The target is a MaoC-like domain-containing protein.

Target sequence: MNTSGVFGSGFDQLEVGDGFETEFRTICDEDLTAFSDLTWDHHPLHTDPEWAAGSPFGSRIAHGMLLLSYSVGLAPIDPERVVALRGFDRVVFKRPVHIDDQISLRGKIAELRPIDDETGIARLTWTVVNQDVQTVLKANAEIIWRRAAPVPEPVYL

Starting binder sequence: DIDNEQAENAISQLYNVLEPVDFSQDEPSEEDLELVEEIESLLERLLSLVRKMEAAGSDPAAIHRYKQIIYYFAAMIADFDEEFYYEILSQL

Structure prediction before any mutation:
């Protein structure tokens, strides 16, 4: 099954409270370096061990935006069902993620709103947890989701 | 060191109390205000431990880090209690 649970369904088959959990992904030193280079976010909190040792976090931490971005990659999005991410709101970072920590995404449908005959918007609670199942970040995601194709009406003769 | 152990325990509690706080509401709930009061109490305890460590001549790196933690959590809740934020910063 290319996706299980929520992402295997069309919009009309979704129900509030449907959820999913992903596998864990380890955050390595190379991830921080690559993300800093890719995004140009070279803040010493992510790049400088000596500077980070004096920070509230005690050692280098992953970028908050790295964690949100990686969580989307963990989500089992089905391109036949999902048109696009509409947006994220209320993104709050609750705990740092250090090198060699793991993250996993927990998603749950909070709201479903039809748009038209082709699509609806699913609003999900979006919770990234670490290896101890402690919340790392919390957000709301809005996803543009395809409905099932209409069944043609029978022709009566 | 017992002071370091108590400080690390307070830091762990700060993260646990912060987790359920709702930052997205226009007006804080009664539950959020109770959580903020608990965070403020933990921050005052952590500051007291820092001052005790300073008087004892403890490791300056640990003291610096704990002061940064106090600042960080005070900033996280500043929208709930601006007077507390400025008061505790004045003591760092």
């Amino acid at each position: 099954m290319n996706t299980s649970g929520v992402f295997g369904s069309g919009f009309d088959q979704l129900e509030v409270g449907d959820g999913f959990e992903t596998e864990f992904r380890t955050i390595c030193d190379e991830d921080l370096t690559a993300f800093s280079d890719l995004t140009w976010d070279h803040h010493p909190l992510h790049t400088d061990p000596e500077w980070a040792a004096g920070s509230p976090f005690g050692s280098r931490i992953a970028h908050g935006m790295l964690l949100l971005s990686y969580s989307v990659g963990l989500a089992p999005i089905d391109p036949e069902r999902v048109v696009a991410l509409r947006g994220f709101d209320r993104v709050v970072f609750k705990r740092p993620v250090h090198i060699d920590d793991q993250i996993s995404l927990r998603g749950k449908i909070a709201e479903l709103r039809p748009i038209d005959d082709e699509t609806g918007i699913a609003r999900l609670t979006w919770t990234v947890v670490n290896q101890d199942v402690q919340t790392v970040l919390k957000a709301n995601a809005e996803i543009i989701w395809r409905r099932a194709a209409p069944v043609p009406e029978p022709v009566y003769l | 060191d017992i002071d370091n152990e108590q400080a690390e325990n307070a830091i762990s509690q700060l993260y646990n109390v912060l987790e359920p706080v709702d930052f997205s509401q226009d007006e804080p709930s009664e539950e959020d205000l109770e959580l903020v009061e608990e965070i403020e109490s933990l921050l005052e305890r952590l500051l007291s431990l820092v001052r005790k460590m300073e008087a004892a001549g403890s490791d300056p790196a640990a003291i610096h880090r704990y002061k940064q933690i106090i600042y960080y959590f005070a900033a996280m809740i500043a929208d709930f209690d601006e007077e507390f934020y400025y008061e505790i910063l004045s003591q760092l």

Every structure and effect on binding described here is a prediction model's presumably sensible guess, not a measurement.

## Step 1: Helix 1

The binder mutations Y15F, N16S and L18Q make predicted binding far weaker. In the starting design, Y15 rests against target R95 and P96, N16 hydrogen-bonds to target R95, and the backbone of L18 bonds to target K94. The variant cannot be placed reliably on the target. Serine may be too short to replace asparagine, and polar glutamine may suit the leucine's site poorly. The starting design remains the template for further mutation.

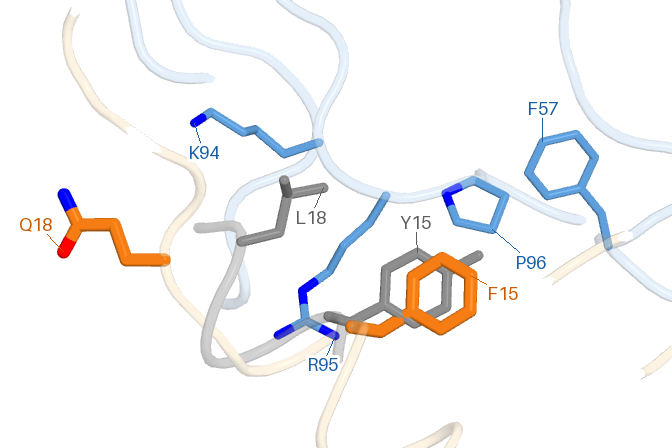
Y15F and L18Q overlaid on the template's pose, with old side chains gray, new ones orange, and target F57, K94, R95 and P96 blue. Throughout, dashed lines are the polar contacts of just the one model drawn; the discussion ignores those that don't recur across predictions.

## Step 2: Positions 20 and 68

With P20L and Q68E, predicted affinity increases. L20 grazes target K94, whereas the proline had no lasting contact, and E68 lies against target P56 as the glutamine did. Other gains appear nearby: binder L18 now packs against target K94, while target R90 gains a hydrogen bond from the backbone of binder S24 and a salt bridge with binder D26. Removing a rigid proline may let the following loop settle, though neither mutation is tested alone. Both enter the template.

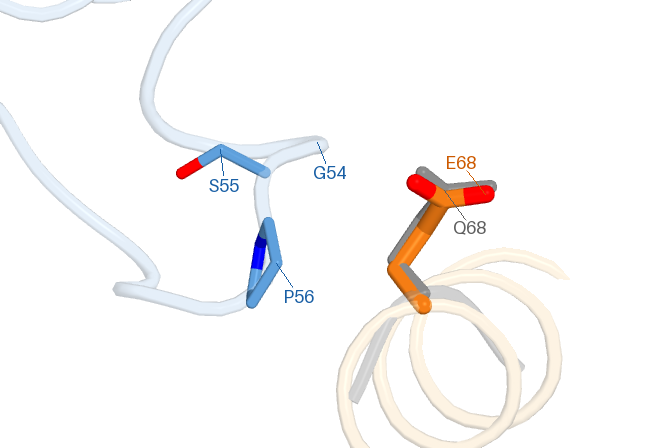
Q68E beside target G54, S55 and P56.

## Step 3: Positions 18, 19 and 69

L18Y, E19V and I69K are expected to hurt badly, and the template is kept. Binder E19 forms a salt bridge with target R95 and hydrogen bonds with target T135, which a valine side chain cannot do. The other mutations put a bulky ring near target K94 and a charge where I69 meets target P56. Any of these could explain why no dependable binding arrangement emerges.

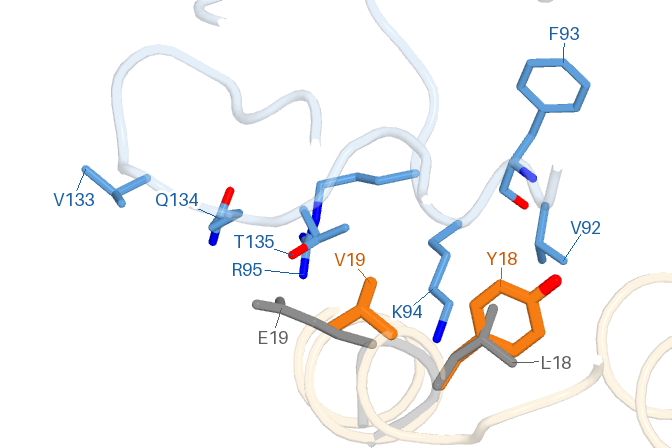
E19V and L18Y overlaid on the template's pose, near target K94, R95 and T135.

## Step 4: Helices 1 and 3

The combination of I11V, Y66R, I69Q and Y72W is predicted to bind better and becomes the template. Q69 keeps the isoleucine's contact with target P56 and adds a hydrogen bond to that residue's backbone. W72 covers target P56 and F57 as the tyrosine did, with a broader ring that suits these nonpolar partners. Both are plausible contributors. Positions 11 and 66 have no steady contact before or after, but indirect effects remain possible.

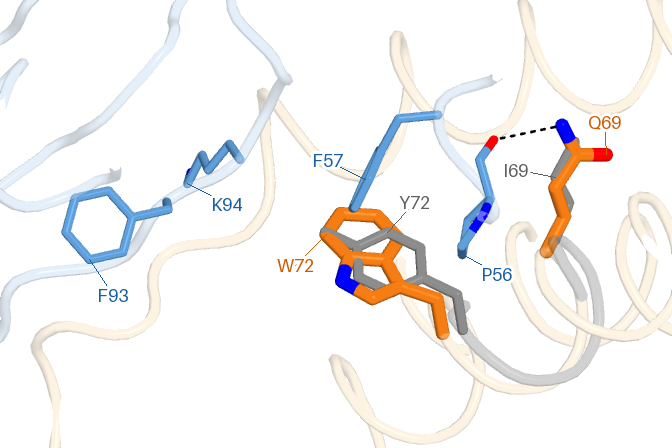
Y72W and I69Q with target P56, F57, F93 and K94.

## Step 5: Positions 61 and 89

A61G and L89T leave predicted affinity essentially unchanged. Neither position, in binder helices 3 and 4 respectively, engages the target with its old or new residue, which fits the neutral result. The template stays as it is.

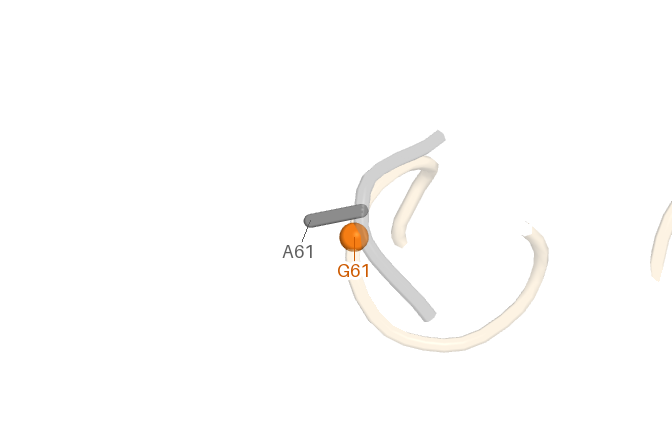
A61G, with no target residue close enough to show.

## Step 6: Positions 21 and 76

After V21P and M76I, predicted affinity decreases sharply, so neither is kept. The backbone of V21, in the loop after helix 1, hydrogen-bonds to target K94. P21 loses that bond and only skims target K138. Binder E19 also loses its backbone bond to target K94, and binder F23 lifts off target V92 and K94. Proline, which restricts the backbone and lacks an amide hydrogen, probably distorts this segment. I76 also gives up the methionine's faint contact with target V92 and F93. A new salt bridge from binder D22 to target R90 appears insufficient to compensate.

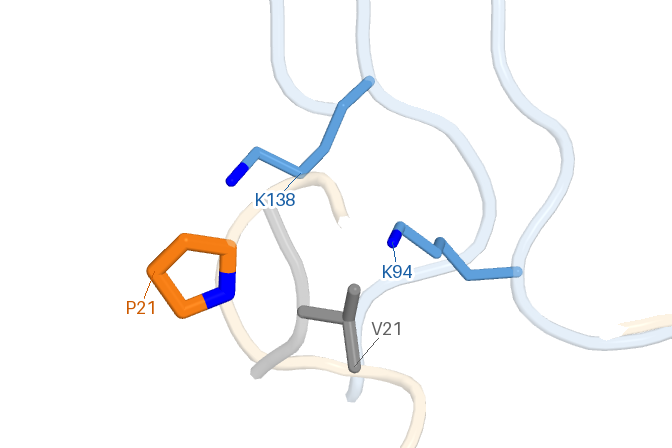
V21P with target K94 and K138.

## Step 7: Helices 2 and 3

Predicted binding is stronger with V50I, A61G and A75G, and all three join the template. None of these positions holds a steady contact before or after, and binder S24 even loses its packing against target R90. The contacts do not explain this gain.

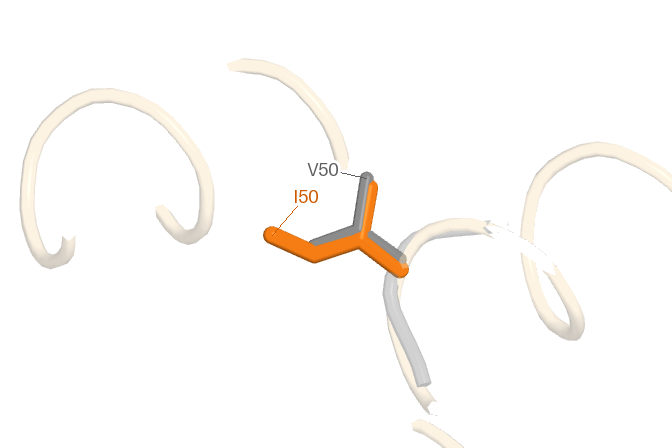
V50I, with no target residue near enough to draw.

## Step 8: Positions 19, 23 and 65

A variant carrying E19F, F23E and R65D is predicted to bind far worse and is set aside. Its position on the target is uncertain, but the template suggests reasons. F19 cannot make the glutamate's polar bonds to target R95 and T135, E23 puts a charge where a ring covered target V92 and K94, and D65 reverses the charge beside target G58.

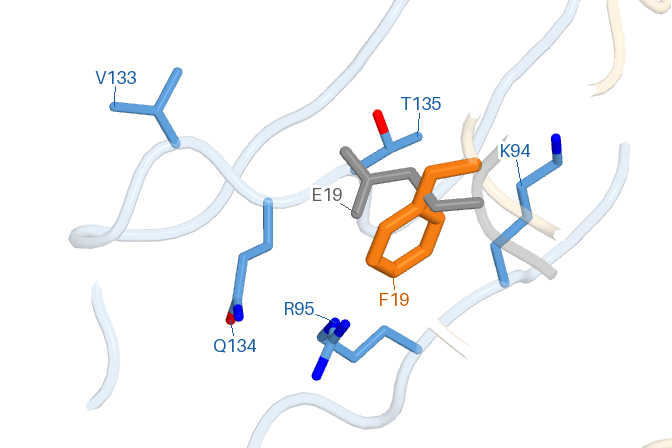
E19F near target K94, R95, Q134 and T135.

## Step 9: Positions 15, 20, 65 and 69

Together, Y15F, L20M, R65K and Q69L are expected to hurt greatly, leaving the template unchanged. F15 still rests on target R95 and P96, while M20 loses a marginal contact. K65 moves from target G58 to target residues 54 to 56 and bonds to the backbone of target A53. L69 touches target P56 but cannot hydrogen-bond to it. Elsewhere, binder E19 loses a bond to target T135, and binder H64 and W72 lose their packing on target G54 and P56 respectively, suggesting that helix 3 sits less well.

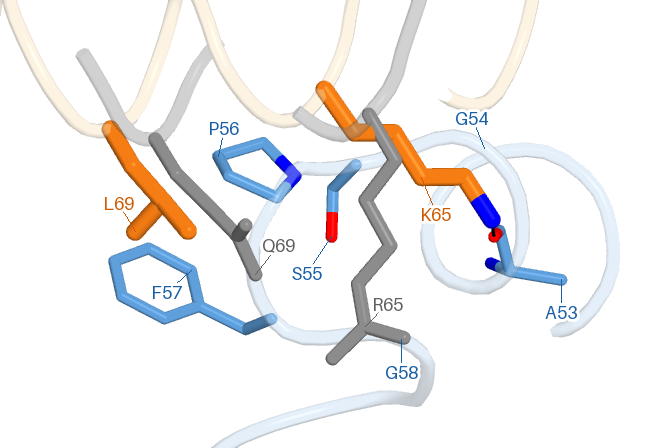
R65K and Q69L along the target segment from A53 to G58.

## Step 10: Positions 15, 20 and 24

Y15R, L20F and S24T bring a steep decrease in predicted affinity and are dropped. No trustworthy complex is obtained. Since binder L20 and S24 only brush the target, Y15R is a natural suspect: it replaces a ring lying on target R95 and P96 with a positive charge that the target arginine could repel. Its effect is not isolated, however.

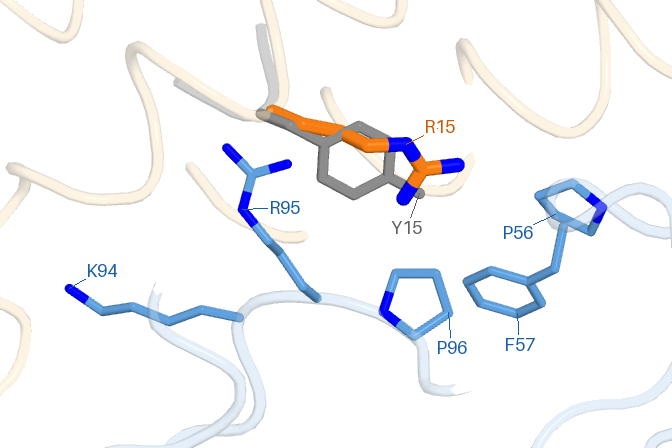
Y15R among target P56, F57, K94, R95 and P96.

## Step 11: Helix 1 and its loop

With E19S, V21I, S24R and Q25E, predicted binding is much weaker, and the template stands. S19 and I21 keep their backbone bonds to target K94, but serine loses the glutamate's contacts with target R95, Q134 and T135. At target R90, binder R24 makes only glancing contact and E25 packs closer, while the salt bridge from binder D26 disappears. Those backbone bonds apparently cannot make up for lost side-chain interactions.

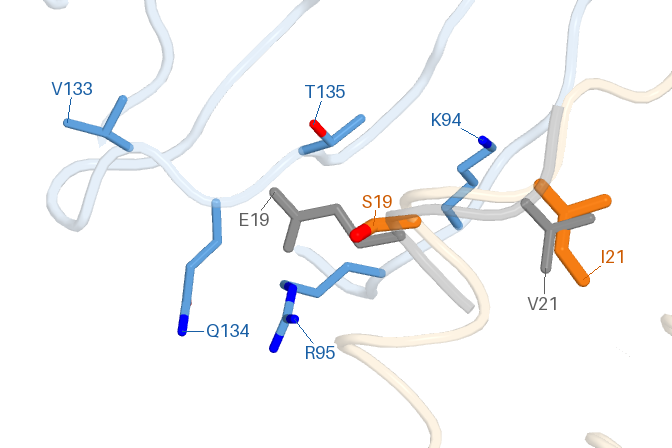
E19S and V21I beside target K94, R95, Q134 and T135.

## Step 12: Positions 15, 16, 23 and 26

The binder is predicted to bind much worse with Y15D, N16L, F23Y and D26L, so none is retained. It finds no well-defined placement. The leucines cannot reproduce the hydrogen bond from N16 to target R95 or the salt bridge from D26 to target R90. D15 removes an aromatic surface, and Y23 adds a hydroxyl near nonpolar target V92. Several losses may combine here.

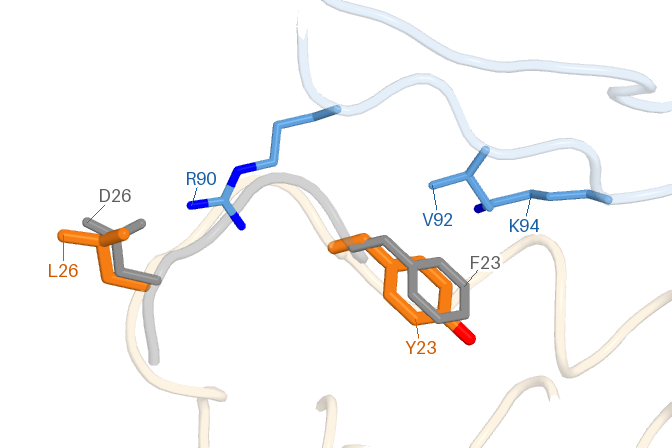
F23Y and D26L overlaid on the template's pose, with target R90, V92 and K94.

## Step 13: Positions 24, 68 and 72

For S24W, E68V and W72Y, predicted affinity decreases greatly, and the template is kept. W24 packs against target R90 and V92 and bonds to the arginine's backbone, while V68 and Y72 retain their predecessors' partners. However, binder D26 loses its salt bridge to target R90, and binder E19 and H64 stop packing against target Q134 and G54 respectively. New contacts at one site may cost more elsewhere.

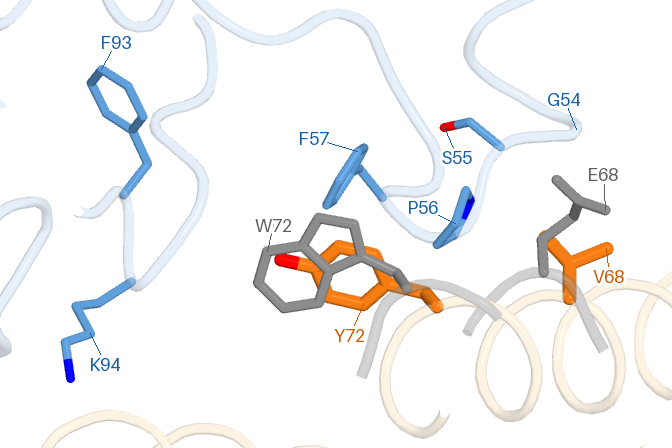
W72Y and E68V near target G54, S55, P56 and F57.

## Step 14: Positions 18 to 20 and 64

L18I, E19P, L20M and H64R are expected to hurt severely and are discarded. The variant's placement is unresolved. Proline removes the glutamate's polar side chain and may bend the stretch of backbone that holds target K94. A long, charged arginine may also fit poorly where H64 meets target G54.

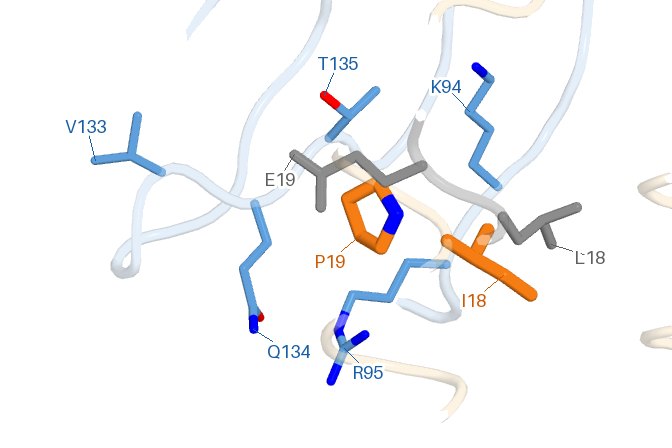
E19P and L18I with target K94, R95, Q134 and T135.

## Step 15: Positions 19 and 65

Pairing E19F with R65M gives far weaker predicted binding, so the template holds. As in step 8, there is no convincing docked structure. Losing the glutamate's bonds to target R95 and T135 is a likely shared cause, though both variants also replace binder R65, which lies against target G58.

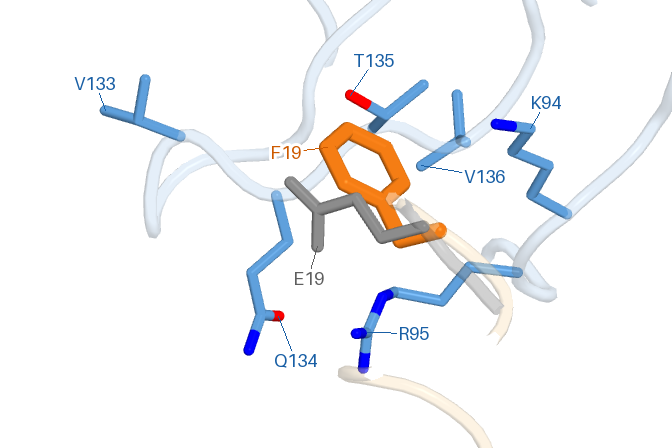
E19F overlaid on the template's pose, near target K94, R95 and T135.

## Step 16: Positions 18, 65, 69 and 76

L18I, R65Q, Q69M and M76I yield a design predicted to bind far worse, which is not adopted. Its contacts cannot be read with confidence. Methionine lacks the amide with which Q69 bonds to the backbone of target P56, and the two isoleucines, branched close to the backbone, may fit their helices less comfortably.

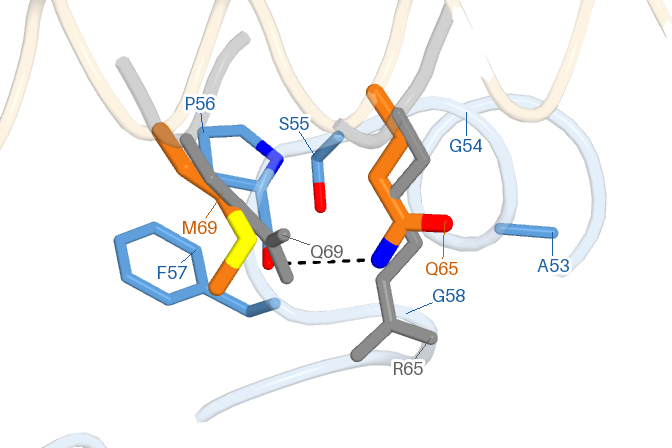
R65Q and Q69M along the target segment from A53 to G58.

## Step 17: Positions 23 and 69

With F23I and Q69M, predicted affinity decreases steeply, and the template is unchanged. I23 still reaches target V92 but no longer target K94. M69 touches target P56 without the hydrogen bond. Binder R65 shifts from target G58 to G54, and binder H64 and W72 lose the same packing as in step 9. This recurrence suggests that Q69 helps position helix 3, although other mutations accompany both replacements.

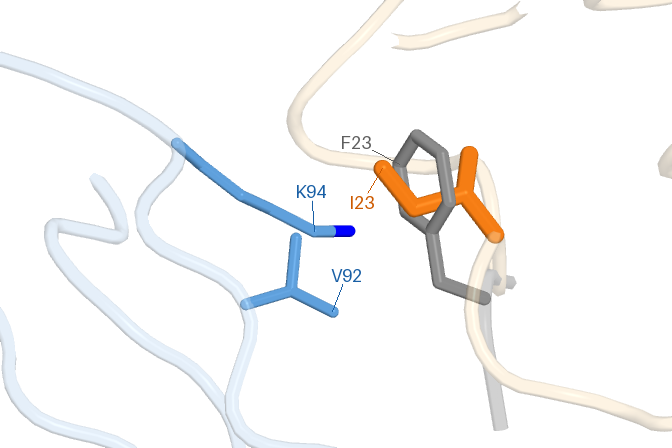
F23I beside target V92 and K94.

## The resulting design

The best design is the template from step 7, which is predicted to bind far better than the start and has a confidently modelled interface. It carries I11V, P20L, V50I, A61G, Y66R, Q68E, I69Q, Y72W and A75G.

Final binder sequence: DIDNEQAENAVSQLYNVLELVDFSQDEPSEEDLELVEEIESLLERLLSLIRKMEAAGSDPGAIHRRKEQIYWFAGMIADFDEEFYYEILSQL

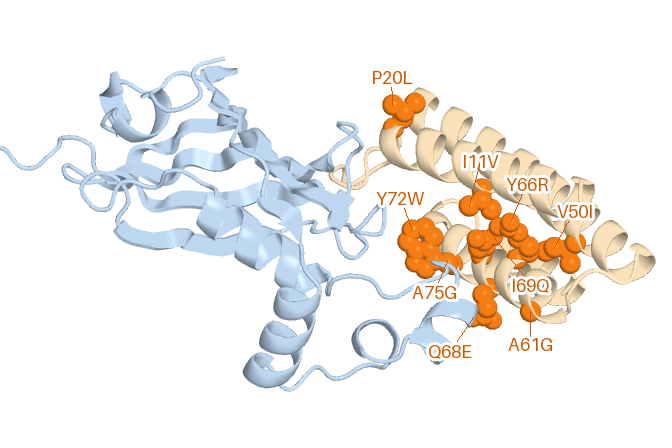
The final complex, with the target pale blue, the binder pale orange and side chains that differ from the start as orange spheres.

## What this target wants

The predictions favor a binder that holds target K94 through backbone hydrogen bonds from positions 18, 19 and 21. Around this core, they favor glutamate at 19 for target R95 and T135, an aromatic ring at 15 for target R95 and P96, and asparagine at 16 for target R95. In the binder's loop, phenylalanine at 23 covers target V92 and K94, and aspartate at 26 pairs with target R90.

Binder helix 3 meets a second patch, centered on target P56. The favored combination has glutamine at 69 bonding to the target backbone and tryptophan at 72 over target P56 and F57, supported by binder H64, R65 and E68.

Because mutations come in groups, these individual preferences are inferences. Within that limit, the predictions favor avoiding proline at binder positions 19 to 21, any loss of the acids at 19 and 26, charged residues in place of the rings at 15 and 23, and nonpolar side chains at 69.